Interviewer: The target is a bacterial tRNA-specific adenosine deaminase: MKKAFVEGCSGVKDHSYYMEMALEEARRAYAKGEVPIGAVLVIGDKVVAKAHNTREENQQALNHAEILVIKESCEKQGFWRLDNSYLYTTVEPCVMCSGAIVQARIENVIYGASDPKYGCCGSCIDLVGENKFNHQAKIISGVLEEECSILMKNFFKELRERKKK

The starting design is an 87-residue minibinder: GRKFRSLEELYRAFQRARAEALRQGLLGSEAERLKRDIRDLYRSFRAASGDSPEDVEEFINAVFMLLYRFDLDDREAERFWAIVDSV

Here is the predicted structure of the unmutated complex.
């Protein structure tokens, strides 16, 4: 598989290493009853930020994992551009998060599970890799795809099987 | 719960549930967009999949992804599924 090497990072860590960290965030969201999406932002083989969905917890429509890591990373860097960055997210970014990726100048987007209807990094449309905007990112899909997909499937299955008391 | 044996049976249940959810006030203006989006997903799945239990589960999961993108919270999603289960 093409998961053995993270381009631009020194050392031996590959995309699966960082996606597993994003999955750990997704599992934290799962435990809280949030849709289990997690994200990690990496610059120069350093993890700058990790986050998971907190839409329900904070009652914020914008609190997707991707948005949260972008905000935190910009704060830590002291600058709005995230040059030389790798965004790992467990589920394909939607339109909102794809816009944020472009605005923050994220250079690499790596995701696990596709979103067949509203995924904007290749499924429904490609807003980050092949666009007419002022910035394009490289896209790698399918990293730990089965693990990311099954976590989502299990979450929705539990919602379907939940009984009110 | 109810078991669905084909993508078509499930598709029809989702569309009936959407209409009933609109009647109950669970859905508002988004109901028309959801109608179209469920149809588009069904067409895509029908073209690429059969009626295996795995195919049925994947279609259910894809529709729940739609509900999430329409910002239905957990309670609303549970109510929607209860309607699907009953129609």
């Amino acid at each position: 598989m093409k998961k053995a090497f993270v381009e631009g990072c020194s050392g031996v860590k590959d995309h699966s290493y960082y996606m597993e960290m994003a999955l750990e965030e997704a599992r934290r969201a799962y435990a809280k009853g949030e849709v289990p999406i997690g994200a990690v932002l990496v610059i120069g083989d350093k993890v700058v930020a990790k986050a998971h969905n907190t839409r329900e917890e904070n009652q914020q429509a914008l609190n997707h994992a991707e948005i949260l890591v972008i905000k935190e990373s910009c704060e830590k860097q002291g600058f709005w551009r995230l040059d030389n960055s790798y965004l790992y997210t467990t589920v394909e970014p939607c339109v909102m998060c794809s816009g944020a990726i472009v605005q923050a100048r994220i250079e690499n987007v790596i995701y696990g599970a596709s979103d067949p209807k509203y995924g904007c990094c290749g499924s429904c449309i490609d807003l980050v890799g092949e666009n007419k905007f002022n910035h394009q990112a490289k896209i790698i899909s399918g990293v730990l795809e089965e693990e990311c997909s099954i976590l989502m499937k299990n979450f929705f299955k539990e919602l379907r099987e939940r009984k009110k008391k | 719960g109810r078991k669905f044996r084909s993508l078509e049976e499930l598709y029809r249940a989702f569309q009936r549930a959407r209409a009933e959810a609109l009647r109950q006030g669970l859905l508002g203006s988004e109901a028309e967009r959801l109608k179209r989006d469920i149809r588009d997903l069904y067409r895509s799945f029908r073209a690429a999949s059969g009626d295996s239990p795995e195919d049925v589960e994947e279609f259910i999961n894809a529709v729940f992804m739609l509900l999430y993108r329409f910002d239905l919270d957990d309670r609303e999603a549970e109510r929607f599924w209860a309607i699907v289960d009953s129609v």

Where do they meet?

Designer: Binder helix 2 faces the target loop carrying K117 and Y118. Helices 3 and 4 lie against the target helix bearing F156, L159 and R160, and the loop between them passes target R55 and E56. All structures and outcomes here are computed predictions about the interface, not measurements. Each design is compared with the parent, the best so far.

Interviewer: Would dropping D74V from the panel mean missing a better binder?

Designer: No, it is predicted to bind about the same, so the parent stays. In helix 4, valine keeps the aspartate's contact with target L159 and adds target E56 and F155. A few contacts elsewhere disappear, perhaps offsetting that.

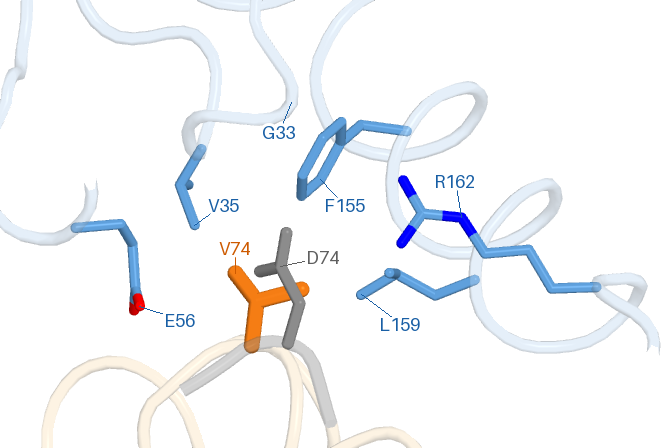
D74V near target E56, F155 and L159, with the old side chain gray, the new one orange and target residues blue. These views use one predicted model apiece and draw its polar contacts as dashes; the description keeps to bonds found in a majority of the models.

Interviewer: Is E57D/L66A bad news for binding?

Designer: Yes, very bad in the prediction, with no reliable bound arrangement. In the parent's helix 3, E57 forms a salt bridge with target R160, and L66 rests on target K117. Both replacements are shorter and may fall out of reach, but I can't separate their effects.

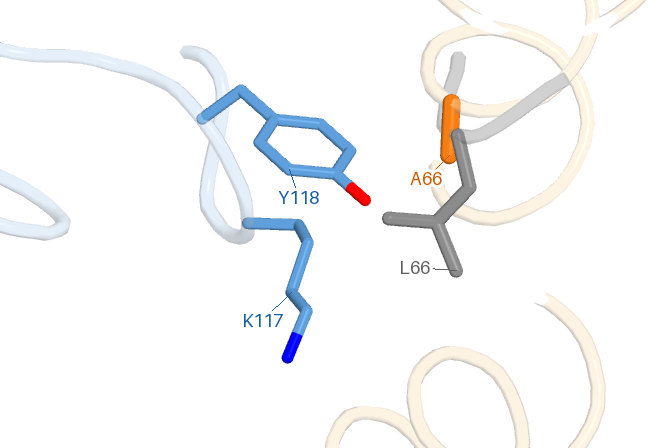
L66A beside target K117 and Y118.

Interviewer: Tell me what D71N/E78M does to affinity.

Designer: It raises predicted affinity greatly, and this becomes the parent. Loop residue 71 gives up its salt bridge to target R55 and now only grazes it. In helix 4, methionine loses the glutamate's bridge to target R162 but still lies against L159 and R162. A nonpolar side chain may suit that leucine and the arginine's hydrocarbon stem better, though either change could carry the gain.

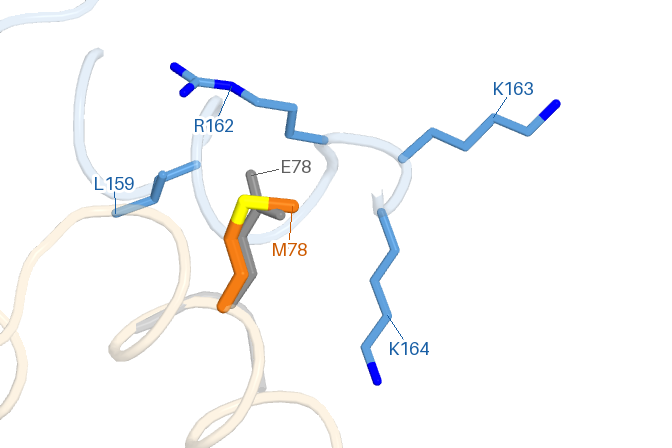
E78M among target L159, R162 and K163.

Interviewer: Choose a label for F64M/L72D: beneficial, detrimental or neutral.

Designer: Strongly detrimental as modelled, leaving no trustworthy complex. The parent's F64, in helix 3, covers target F156, L159 and R160, while the backbone of loop residue L72 hydrogen-bonds to target R55. Losing the ring could loosen the packing, and another acid could disturb the loop.

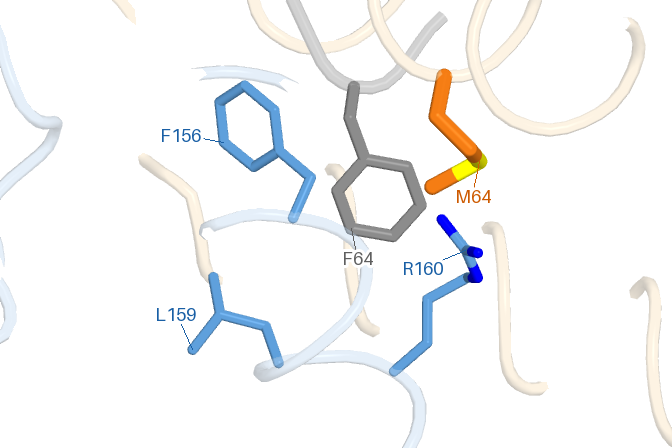
F64M with target F156, L159 and R160.

Interviewer: If I drop E57K/R69M, do I miss a better binder?

Designer: No, drop it; predicted binding falls steeply and the binder's placement becomes uncertain. Both sites are in helix 3. Lysine puts a positive charge where E57 pairs with target R160. Methionine cannot reproduce R69's salt bridge to target D115 or its hydrogen bond to the backbone of target E92. Either loss could be serious.

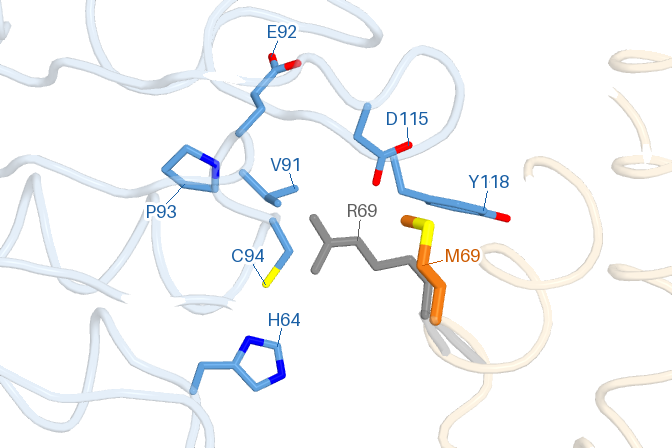
R69M, laid onto the parent's pose, near target E92, D115 and Y118.

Interviewer: Does N61S/A77M spell bad news?

Designer: No, it's good news for predicted binding, and both changes carry forward. In helix 3, serine keeps contact with target K153 but loses the asparagine's hydrogen bond to target R160. In helix 4, methionine settles against target L159, which alanine hardly reaches. That added packing is a plausible cause, though neither change appears alone.

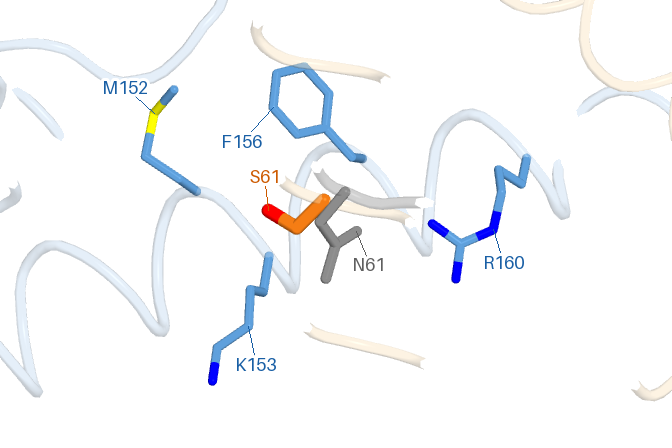
N61S near target K153, F156 and R160.

Interviewer: What does D37E/S61N do to affinity?

Designer: It lowers the expected affinity sharply. Glutamate in helix 2 keeps the aspartate's bonds to target K117 and Y118, and the restored asparagine still meets target K153. Binder E58 stops packing against that lysine, but the contacts hardly explain so large a drop.

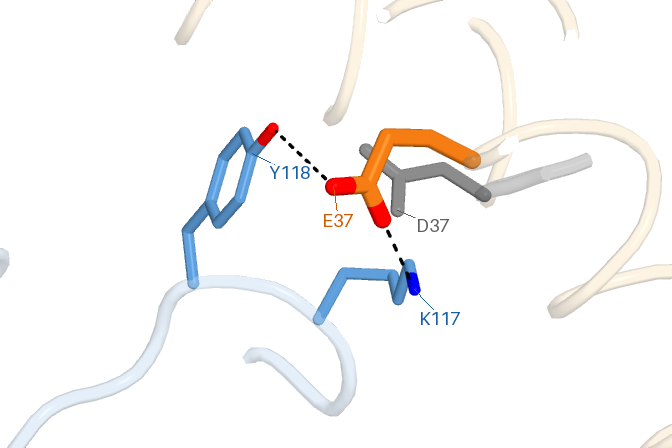
D37E beside target K117 and Y118.

Interviewer: Is E58F/D73N beneficial, detrimental or neutral?

Designer: Very detrimental by prediction, with no dependable docking. Phenylalanine in helix 3 removes the charge that pairs E58 with target K153. Asparagine in the loop removes a charge near target E56, which ought to ease repulsion. I suspect the lost salt bridge, but the pair doesn't prove it.

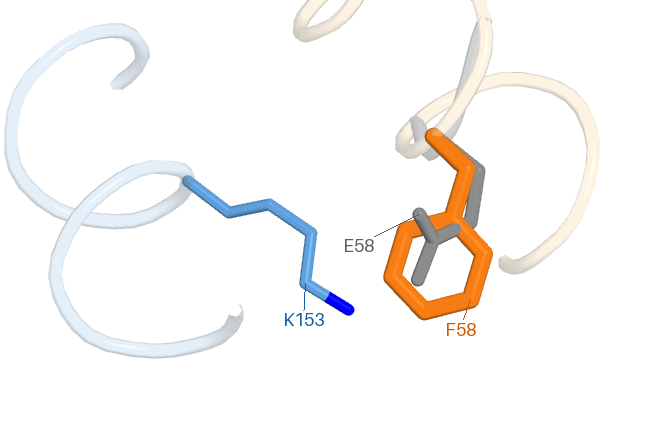
E58F, overlaid on the parent's pose, beside target K153.

Interviewer: Would leaving out E57S/D85Y cost me a better binder?

Designer: No, computed binding is far worse, and no convincing complex emerges. The parent's E57 pairs with target R160, and its D85, in helix 4, with target K163. Removing both acids probably leaves this positively charged helix poorly matched.

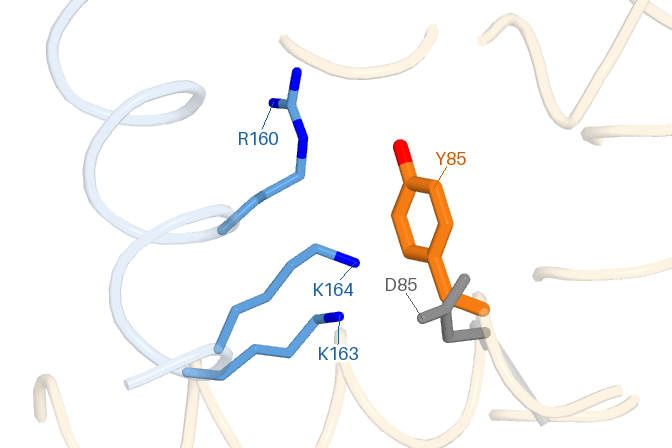
D85Y, placed on the parent's pose, near target R160, K163 and K164.

Interviewer: Is F70W bad news?

Designer: Yes, predicted binding is worse. Phenylalanine at the end of helix 3 rests against target Y118, whereas tryptophan only brushes it. The larger ring seems to fit less well, and a new hydrogen bond from binder N71 to target R55 doesn't compensate.

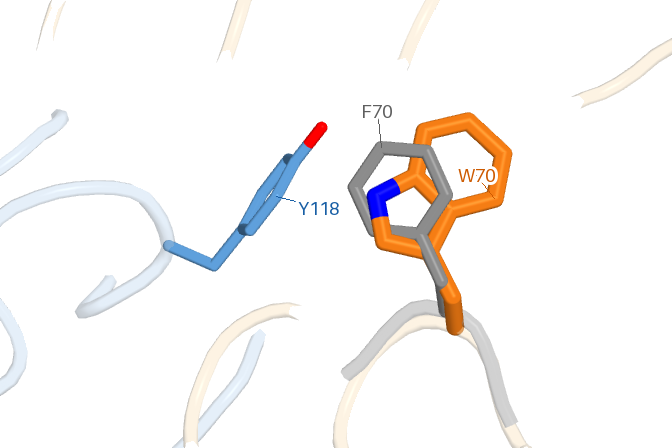
F70W beside target Y118.

Interviewer: Tell me how D73Y affects affinity.

Designer: It lowers modelled affinity. Tyrosine removes the loop's like-charge pairing with target E56, lies against target V35, R55 and E56, and hydrogen-bonds to target H64. However, binder L41 loses target K117, and binder E58 and S61 lose their packing on target K153. Accommodating the ring may shift the binder at the expense of distant contacts.

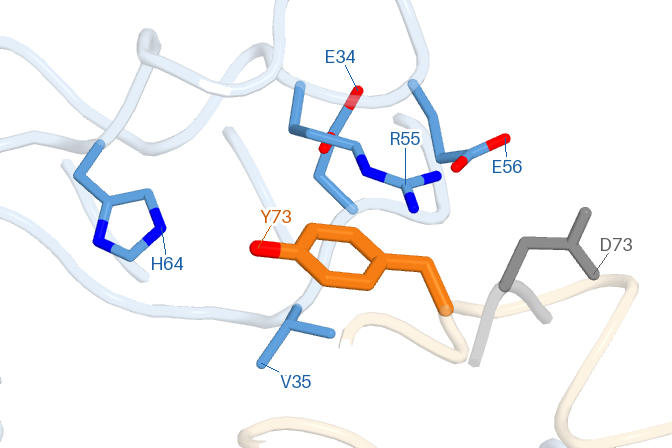
D73Y among target V35, R55, E56 and H64.

Interviewer: Which label fits D37N/Y68M: beneficial, detrimental or neutral?

Designer: Heavily detrimental in the prediction. Asparagine hydrogen-bonds to target K117 but loses the salt bridge there and the bond to target Y118. In helix 3, methionine keeps the tyrosine's contacts with target V35 and I37 while trading R55 for M152. The lost charge, the lost ring or both may matter.

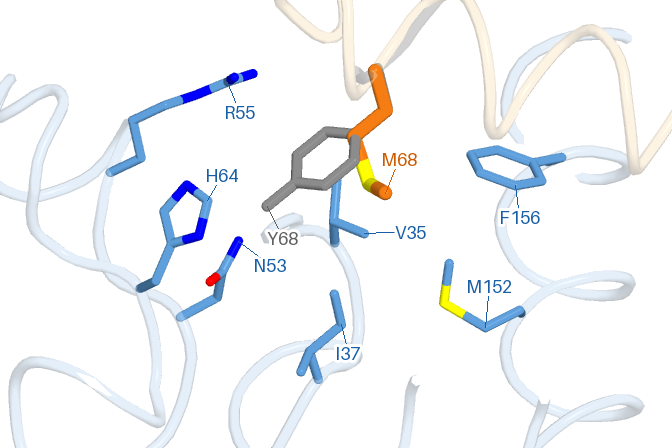
Y68M among target V35, I37, R55 and M152.

Interviewer: Suppose I drop L66Y. Am I missing a better binder?

Designer: No, it is expected to bind far worse. Like leucine, tyrosine touches target K117 and Y118, but binder D37 loses its hydrogen bond and packing with Y118, and binder Y68 leaves target I37. The extra bulk may crowd that target loop.

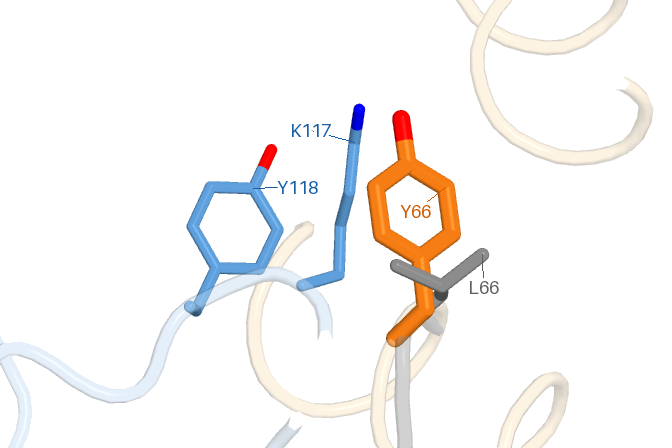
L66Y beside target K117 and Y118.

Interviewer: Would D40E be bad news for binding?

Designer: Neither good nor bad, as predicted, so the parent stays. Either acid in helix 2 forms a salt bridge with target K117, although glutamate packs less against it. This position seems to tolerate the extra length.

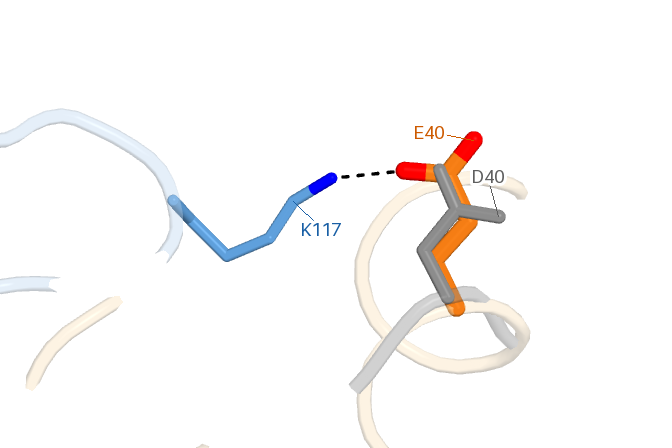
D40E beside target K117.

Interviewer: What happens to affinity with D37I/W81Q?

Designer: Predicted affinity drops a long way. Isoleucine still touches target K117 and Y118 but makes neither the salt bridge nor the hydrogen bond. In helix 4, glutamine still meets target R160, though with less surface to offer than tryptophan. Either could account for the loss.

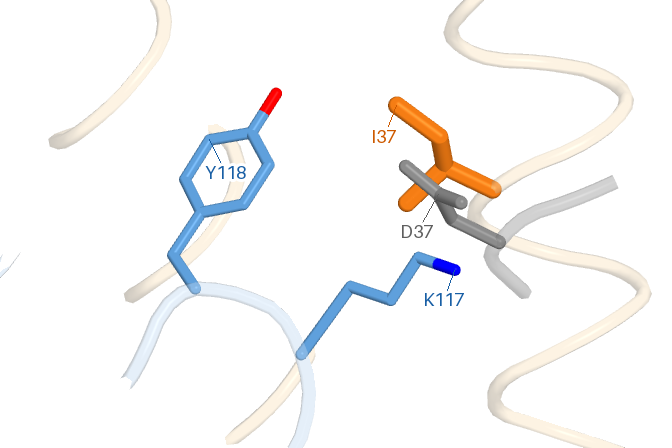
D37I beside target K117 and Y118.

Interviewer: Choose one for F64E: beneficial, detrimental or neutral.

Designer: Severely detrimental as computed. Glutamate stays against target F156 and replaces the ring's packing on target R160 with a salt bridge, while binder M77 loses target L159. The bridge probably cannot repay the cost of putting a charge in a largely nonpolar patch.

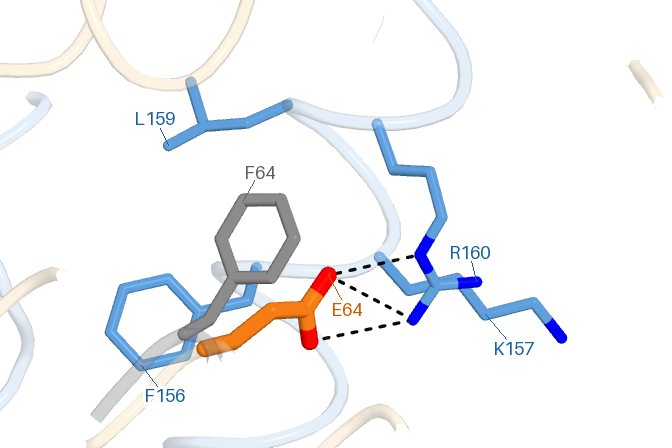
F64E among target F156, L159 and R160.

Interviewer: Would dropping D73S mean missing a better binder?

Designer: Yes, keep it; it is predicted to bind better and becomes the parent. Serine removes the negative charge beside target E56 and only skims R55 and E56. Binder N71 gains a hydrogen bond to R55, and binder D74 a backbone hydrogen bond to E56. Since tyrosine also removes the charge yet fares worse, small size probably matters too.

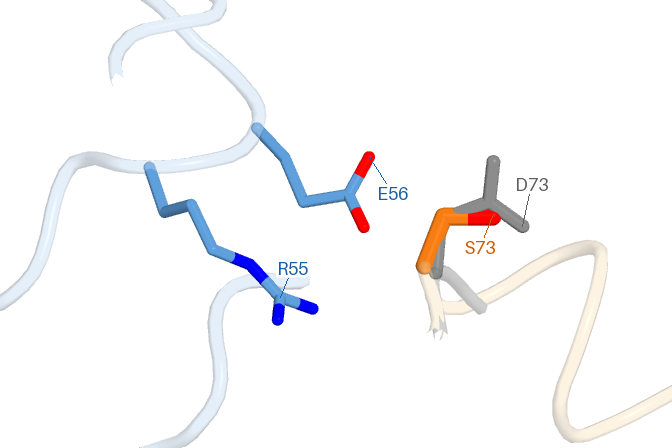
D73S beside target R55 and E56.

Interviewer: Which design comes out best overall?

Designer: The one carrying N61S/D71N/D73S/A77M/E78M. Its interface is modelled with confidence, and its predicted binding is far better than the start's: GRKFRSLEELYRAFQRARAEALRQGLLGSEAERLKRDIRDLYRSFRAASGDSPEDVEEFISAVFMLLYRFNLSDREMMRFWAIVDSV

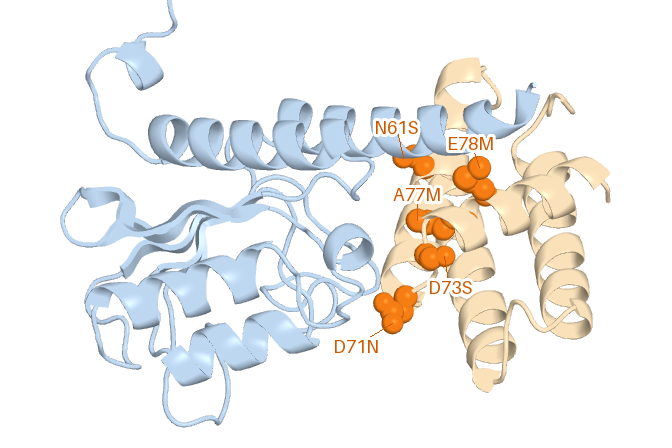
The final complex, with the target pale blue, the binder pale orange and side chains that differ from the start as orange spheres.

Interviewer: So what does this target want from a binder?

Designer: The predictions favor nonpolar side chains against target F156, L159 and the stem of R160, supplied by binder F64, M77, M78 and W81. Around them, they favor acids facing positive charges: binder E57 and E58 toward target R160 and K153, and binder D37 and either acid at 40 toward target K117. Binder R69 pairs with target D115, and binder Y68 covers target V35 and I37. Many of those assignments rest on paired changes and are tentative.

The single changes speak more directly. They favor leucine at binder position 66 and phenylalanine at 70 against target Y118, and a small neutral residue at 73 beside target E56. They argue against an acid at 64, an acid or a large ring at 73, and extra bulk at 66 or 70.